# Mutations at the interface of a nanobody with ferredoxin

The target is ferredoxin: MKIIHSVEKCIGCGLCASICPDFWEMEDNDNKAHLKGQKSETEEEKEIIEESCAKEAAESCPVQAIEIL

The starting nanobody, numbered sequentially and not by an antibody scheme, is: QVQLVESGGGLVQTGDSLRLSCAASGRTDSINFMGWFRQAPGKERELVAAINSIRDMIYYADFAKGRFTISRDNAKNMLYLRMSSLKPEDTAVYYCAAIGIYLEGGRRHARKYWGQGTQVTVSS

Co-folded model of the target and the binder:
Amino acid sequence: MKIIHSVEKCIGCGLCASICPDFWEMEDNDNKAHLKGQKSETEEEKEIIEESCAKEAAESCPVQAIEIL
Amino acid sequence: QVQLVESGGGLVQTGDSLRLSCAASGRTDSINFMGWFRQAPGKERELVAAINSIRDMIYYADFAKGRFTISRDNAKNMLYLRMSSLKPEDTAVYYCAAIGIYLEGGRRHARKYWGQGTQVTVSS
Repeated sequence: MKIIHSVEKCIGCGLCASICPDFWEMEDNDNKAHLKGQKSETEEEKEIIEESCAKEAAESCPVQAIEIL
Repeated sequence: QVQLVESGGGLVQTGDSLRLSCAASGRTDSINFMGWFRQAPGKERELVAAINSIRDMIYYADFAKGRFTISRDNAKNMLYLRMSSLKPEDTAVYYCAAIGIYLEGGRRHARKYWGQGTQVTVSS
């Protein structure tokens, strides 16, 4: 399964990074959330084996910037 | 359990101002995000403005910038949206929303809370 994170939609609230620090971190340069180690301005992807905390992070996003496929 | 109750909606004319209020009650100590959403008939619910107290952040949608002001009174557990220069396009049901993060069983969880909505109608 795959995480898709829209950095463009992200408002910088930090909920996903708080719920799921394994996959998300806050970037001070743009004040947005990113998948760890990534710095795209538009969209980020990560292949995952297990949902772990990612499902709850996606459900918490107030702008629905996170999908799991 | 958190309850959110909106007030302040109504019928106004183009160019008018309104202030929406949202009273939060219950277990509000874990609420990190509060915001206003709106939904016009036949359209998707969209974020209008938000405050995140953990990151000391305020967000406005493009249509709200320069016209709407969000504010929060933590002592009273109140969220406000002052809307000025209202347009017919602003006609919608406005919802107060909150998101809290709770620790249960060693895991962090999110809970979303919604108010009942308050109708704003802007006539030409």

All structures here are computed, and every statement about binding is a prediction drawn from them, not a measurement.

## CDR3 and CDR2 contacts

With Lys112Glu applied to the binder, predicted binding is reduced against the starting design, which serves as the reference until a mutant betters it. Lys112, in CDR3, hydrogen-bonds to the backbone of target Glu59 and rests against Ser60, whereas glutamate only grazes them. Binder Ile101 also loses target Leu15. A negative charge probably sits poorly beside this acidic helix.

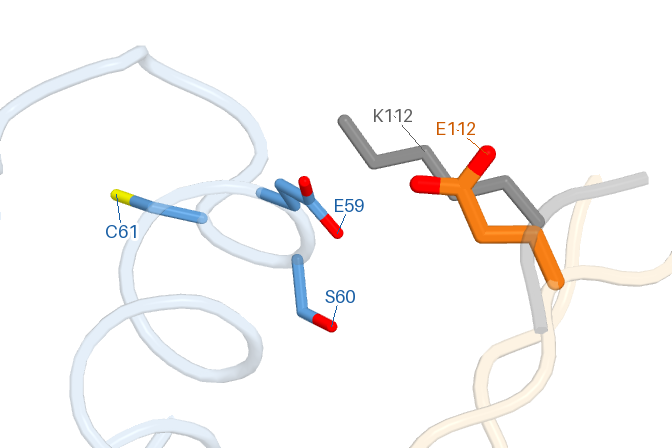
Lys112Glu beside target Glu59, Ser60 and Cys61, with the old side chain gray, the new one orange and target residues blue. These views use one predicted model apiece and draw its polar contacts as dashes; the discussion ignores those that don't recur across predictions.

The modelled interaction of the Tyr59Leu mutant loses strength against the reference. In CDR2, leucine keeps the tyrosine's contact with target Ile11 and adds Val63, but the binder shifts. Its Asn52 moves a hydrogen bond from the backbone of target Cys13 to that of Ile11, while its Phe33 and Arg55 leave target Leu15 and Met26 for Ile11 and Asn31. The aromatic ring may help to seat the binder.

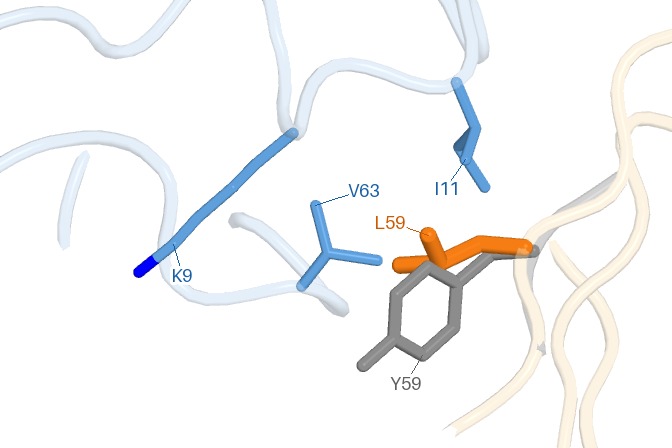
Tyr59Leu near target Lys9, Ile11 and Val63, with the old binder superimposed on the new pose.

Arg55Thr + Ile99Thr brings predicted binding down. In CDR2, Thr55 has no lasting contact where arginine reached target Met26, and binder Met57 loses target Cys13. In CDR3, Thr99 still meets target Leu15, though with a smaller, more polar side chain. Either mutation could be responsible.

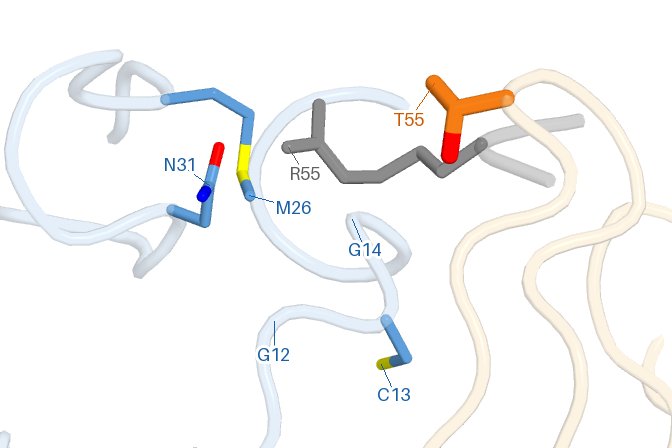
Arg55Thr with target Cys13, Met26 and Asn31.

If His109Arg is introduced, the prediction is essentially no change, and the reference stays. This CDR3 position remains against target Glu56, exchanging a hydrogen bond for a salt bridge, and binder Arg108 gains target Ile19. Either side chain appears to be an adequate partner for the carboxylate.

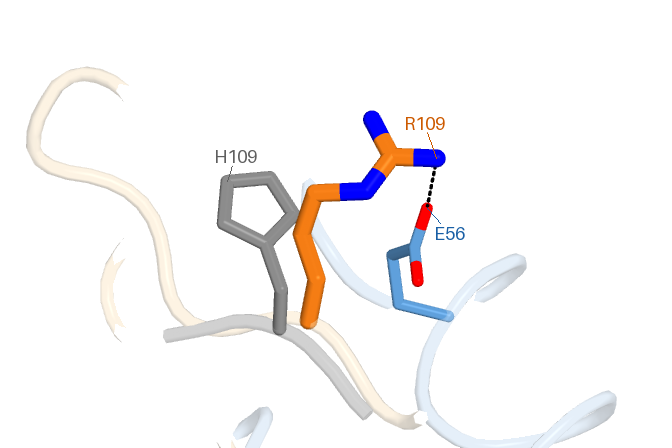
His109Arg with target Glu56.

With Ile99Leu + Ala110Pro applied, binding is expected to be greatly reduced. In the reference, binder Ile99 touches target Leu15, while binder Ala110 lies against target Ser60 and hydrogen-bonds through its backbone to Glu56. The mutant cannot be placed reliably, so its contacts are unknown. Proline lacks an amide hydrogen and restricts the backbone, which could disrupt that bond, but its effect is not isolated.

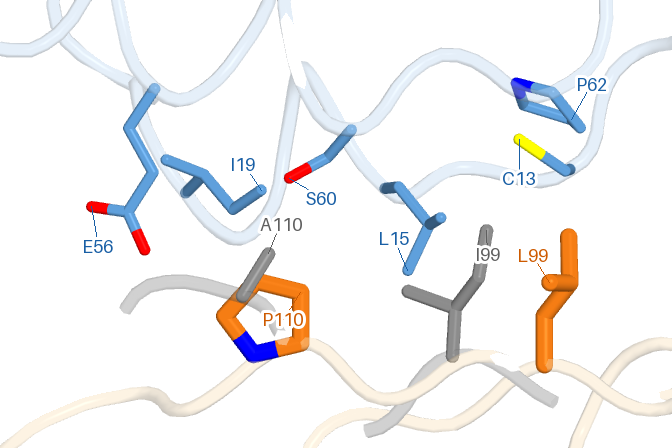
Ile99Leu + Ala110Pro with target Leu15, Ile19, Glu56 and Ser60.

The Ala110Arg mutant loses much of the reference's predicted strength. It too yields no trustworthy arrangement on the target, and here a single mutation is responsible. With the binder's backbone so close to target Glu56, there is probably little room for a long side chain.

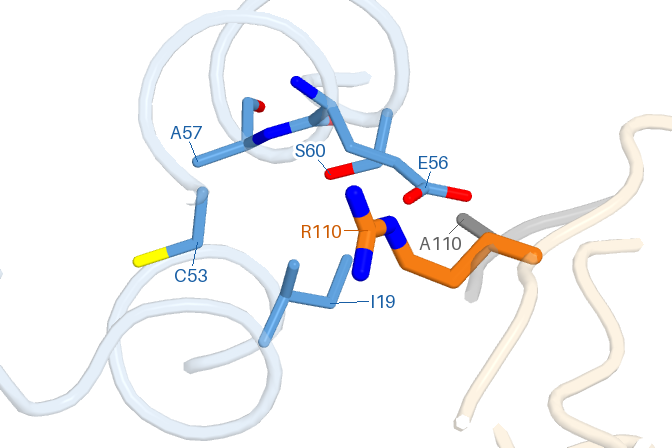
Ala110Arg, superimposed on the earlier design's pose, with target Ile19, Glu56 and Ser60.

Arg55Tyr + Lys112Gln lowers predicted binding. Binder Tyr55 lies against target Gly14 and Met26, and binder Gln112 hydrogen-bonds to the target backbone at Glu59 and Ser60. However, binder Met57 and His109 lose their packing against target Cys13 and Glu56, respectively. Both mutations remove positive charge facing an acidic protein, a plausible cost that cannot be divided between them.

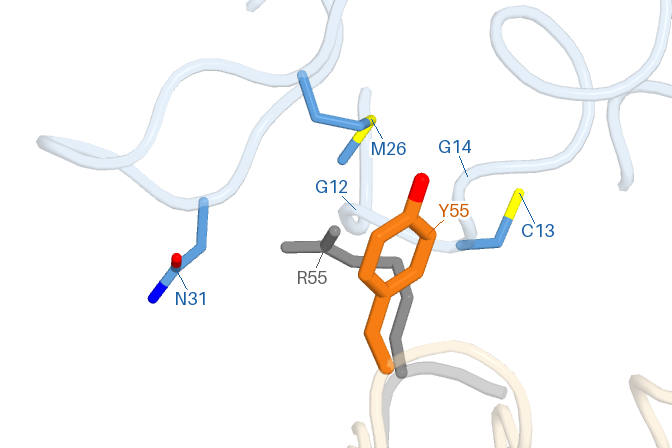
Arg55Tyr with target Gly14, Met26 and Asn31.

## The target loop around Cys13

If Asn52Met is introduced, the predicted verdict is improvement, and this mutant becomes the reference. The CDR2 asparagine's hydrogen bond to the backbone of target Cys13 gives way to methionine packing against Ile11 and Cys13. Nearby, binder Ile54 gains target Cys13 and Met26, and binder Arg55 leaves Met26 for a salt bridge with target Asp28. Binder Phe33 and Met57 lose target Leu15 and Cys13, respectively. A flexible nonpolar side chain seems to suit this loop, although the rearranged neighbours may contribute.

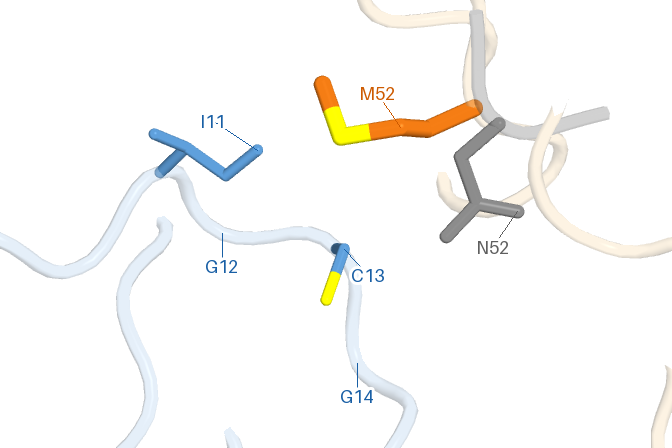
Asn52Met with target Ile11, Gly12, Cys13 and Gly14.

## CDR3, CDR1 and the surface around target Leu15 and Pro62

With Arg111Lys applied, predicted binding is maintained, and the mutation is not carried forward. Neither side chain at this CDR3 position engages the target consistently, and the charge is conserved.

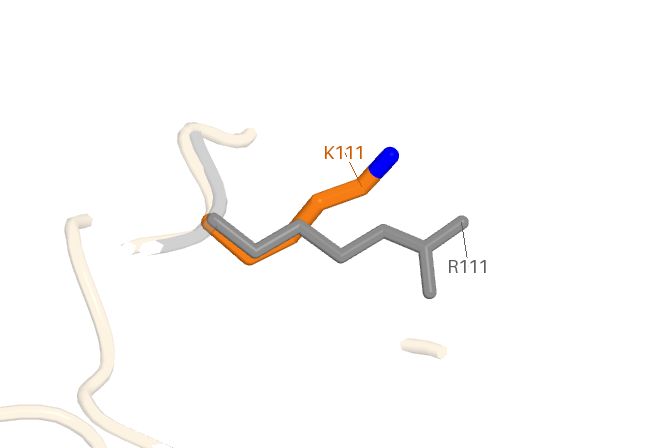
Arg111Lys, with no target residue close enough to be drawn.

The modelled interaction of the Ile99Leu mutant loses strength against the reference. Leucine keeps target Leu15 and adds Ser60, while binder Ile54 gains target Gly14. These contacts do not explain the loss.

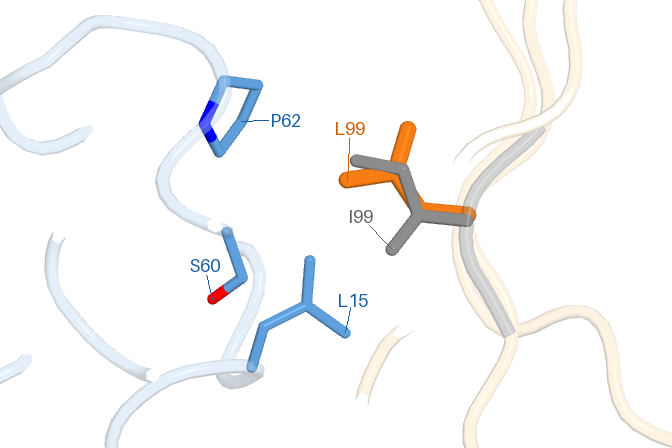
Ile99Leu with target Leu15, Ser60 and Pro62.

His109Arg + Ala110Gly leaves predicted binding about level, so the reference stands. Binder Arg109 again forms a salt bridge with target Glu56. Binder Ala110 had touched target Ile19 and bonded through its backbone to Glu56, whereas glycine lacks that bond here and only brushes Ile19 and Ser60. New contacts from binder Ile99 to target Pro62, and from binder Lys112 to the backbone of target Cys61, may compensate.

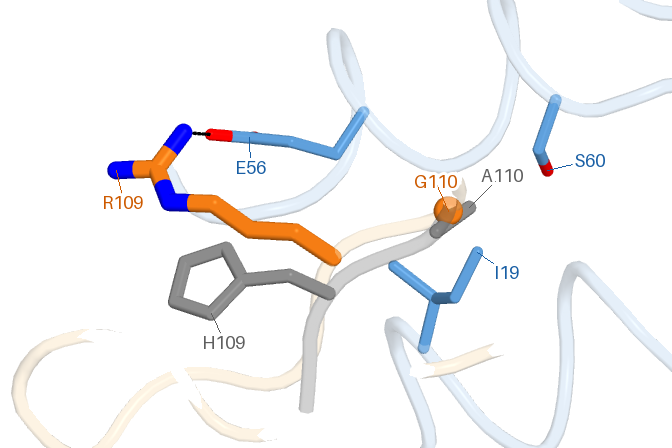
His109Arg + Ala110Gly with target Ile19, Glu56 and Ser60.

If Phe33Val + Tyr59Leu is introduced, the prediction is severe impairment. In the reference, Phe33 of CDR1 covers target Pro62 and Tyr59 of CDR2 covers target Ile11, but the mutant has no dependable placement. Tyr59Leu was already unfavourable alone in the starting design, and shrinking both aromatic residues may leave too little nonpolar surface to anchor the binder.

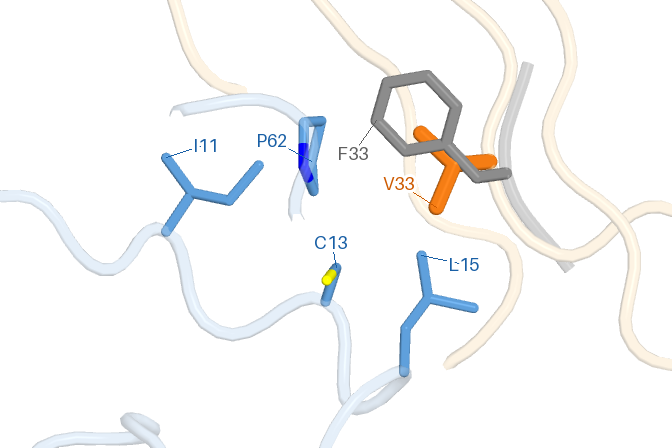
Phe33Val with target Ile11, Cys13, Leu15 and Pro62.

With Phe33Leu + Ile99Leu applied, predicted binding is enhanced, and both mutations join Asn52Met in the reference. Binder Leu33 keeps target Pro62 and adds Cys13, while binder Leu99 spans target Leu15 and Pro62. Binder Asn32 now hydrogen-bonds to the backbone of target Cys13 and touches Leu15. Binder Ile101 gains target Ser18, although binder Ile54 loses target Cys13 and Met26.

Since Ile99Leu alone was unfavourable, the gain depends on Phe33Leu, either by itself or in combination. Replacing the rigid ring may let CDR1 settle closer to the target.

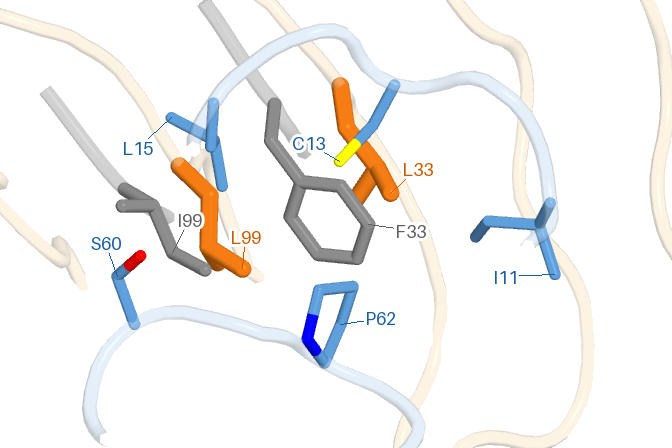
Phe33Leu + Ile99Leu with target Cys13, Leu15 and Pro62.

## The polar contacts of CDR3 and CDR2

The Arg108Lys + Ala110Gly mutant gains predicted strength and becomes the reference. Binder Lys108 stays against target Ser18 but lacks the arginine's hydrogen bond to its backbone. Binder Gly110 this time preserves the backbone hydrogen bond to target Glu56. The contacts offer no clear reason for the gain, and neither mutation can be credited alone.

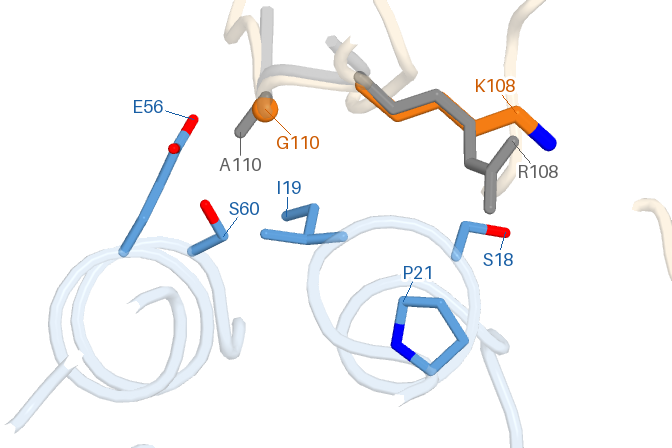
Arg108Lys + Ala110Gly with target Ser18, Ile19, Glu56 and Ser60.

Lys112Trp sends predicted binding sharply down. Tryptophan reaches target Pro62 and bonds to the backbone of Ser60 instead of Glu59. Meanwhile, binder Leu99 loses target Pro62, and target Cys13 loses both its hydrogen bond with binder Asn32 and its packing with binder Leu33. The bulky indole seems to disturb the neighbouring interface and, like glutamate and glutamine, it removes the positive charge.

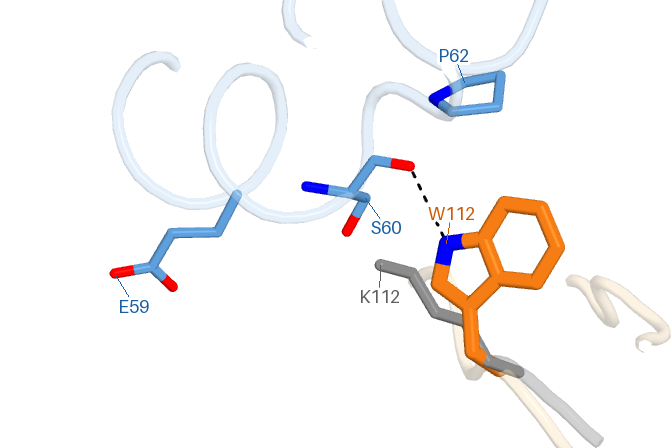
Lys112Trp with target Glu59, Ser60 and Pro62.

If His109Tyr + Gly110Tyr is introduced, the expected result is a large impairment. Binder Tyr109 finds no stable partner, and although binder Tyr110 lies against target Leu15, Ile19 and Ser60, neither position still bonds to target Glu56. The binder also loses the packing of Leu99 and Lys108 against target Pro62 and Ser18, and the bond from its Lys112 to target Glu59. Bulk at position 110 may displace CDR3, in keeping with Ala110Arg, though losing the histidine could also matter.

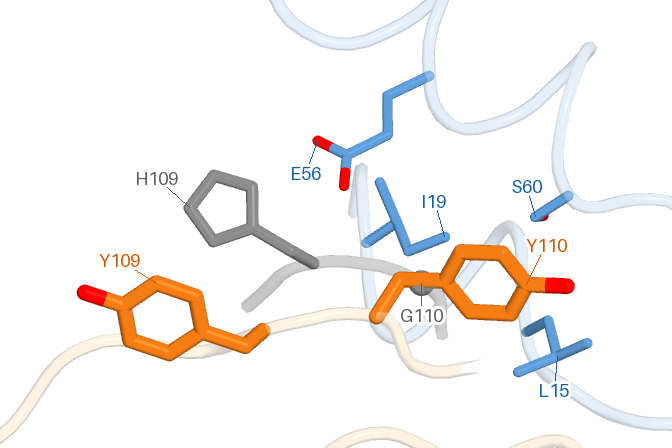
His109Tyr + Gly110Tyr with target Leu15, Ile19, Glu56 and Ser60.

With Met57Arg applied, predicted binding is roughly maintained, and the reference keeps methionine. That CDR2 residue rests against target Gly12 and Asn31, while arginine retains Asn31 and hydrogen-bonds to the target backbone at Ile11 and Gly12. Binder Arg55, however, loses its salt bridge with target Asp28, and binder Leu33 loses target Cys13. The gains and losses appear to cancel.

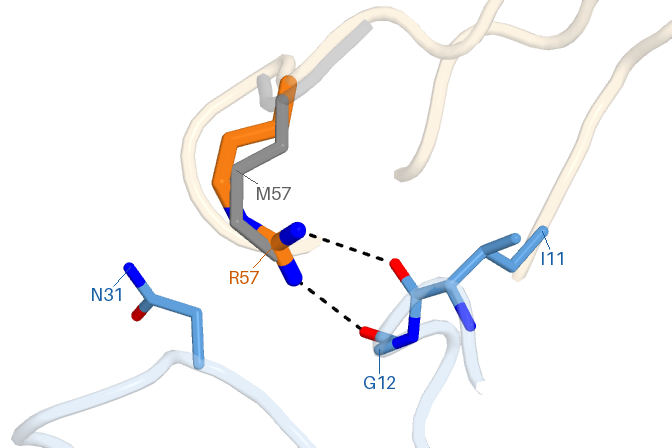
Met57Arg with target Ile11, Gly12 and Asn31.

## The interface as a whole

The best design carries Phe33Leu + Asn52Met + Ile99Leu + Arg108Lys + Ala110Gly. Its interface is modelled with confidence, and it is predicted to bind far better than the starting nanobody.

Its sequence is: QVQLVESGGGLVQTGDSLRLSCAASGRTDSINLMGWFRQAPGKERELVAAIMSIRDMIYYADFAKGRFTISRDNAKNMLYLRMSSLKPEDTAVYYCAALGIYLEGGRKHGRKYWGQGTQVTVSS

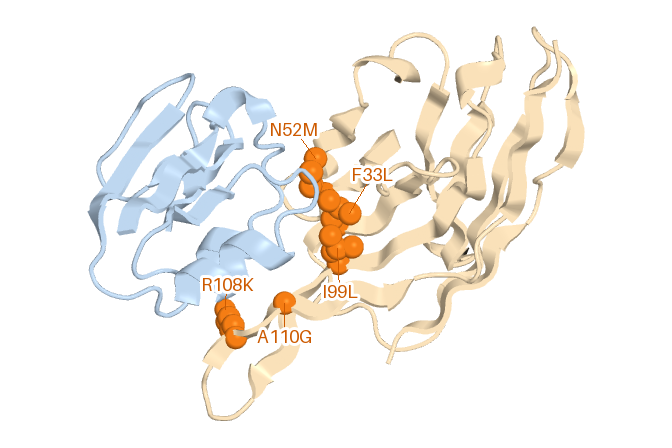
The final complex, with the target pale blue, the binder pale orange and the side chains that differ from the start as orange spheres.

The predictions favour a binder that covers target Ile11, Cys13, Leu15 and Pro62 with mostly aliphatic side chains. Methionine suits binder position 52, and leucine at 99 is favoured when paired with leucine at 33, but not with phenylalanine. Binder Ile101 extends this cover to target Ile19, and tyrosine is preferred to leucine at binder position 59.

Around this patch, the favoured designs keep polar and basic groups: binder Asn32 at the backbone of target Cys13, binder Arg55 at target Asp28, binder Lys108 at target Ser18 and binder Lys112 at target Glu59. Target Glu56 is best served by histidine or arginine at binder position 109, followed by glycine or alanine at 110.

The changes to avoid in the binder, on these predictions, are bulk and probably proline at 110, replacement of Lys112, and the combination of valine at 33 with leucine at 59. Added contacts alone are a poor guide, since a side chain that finds new partners can cost its neighbours theirs.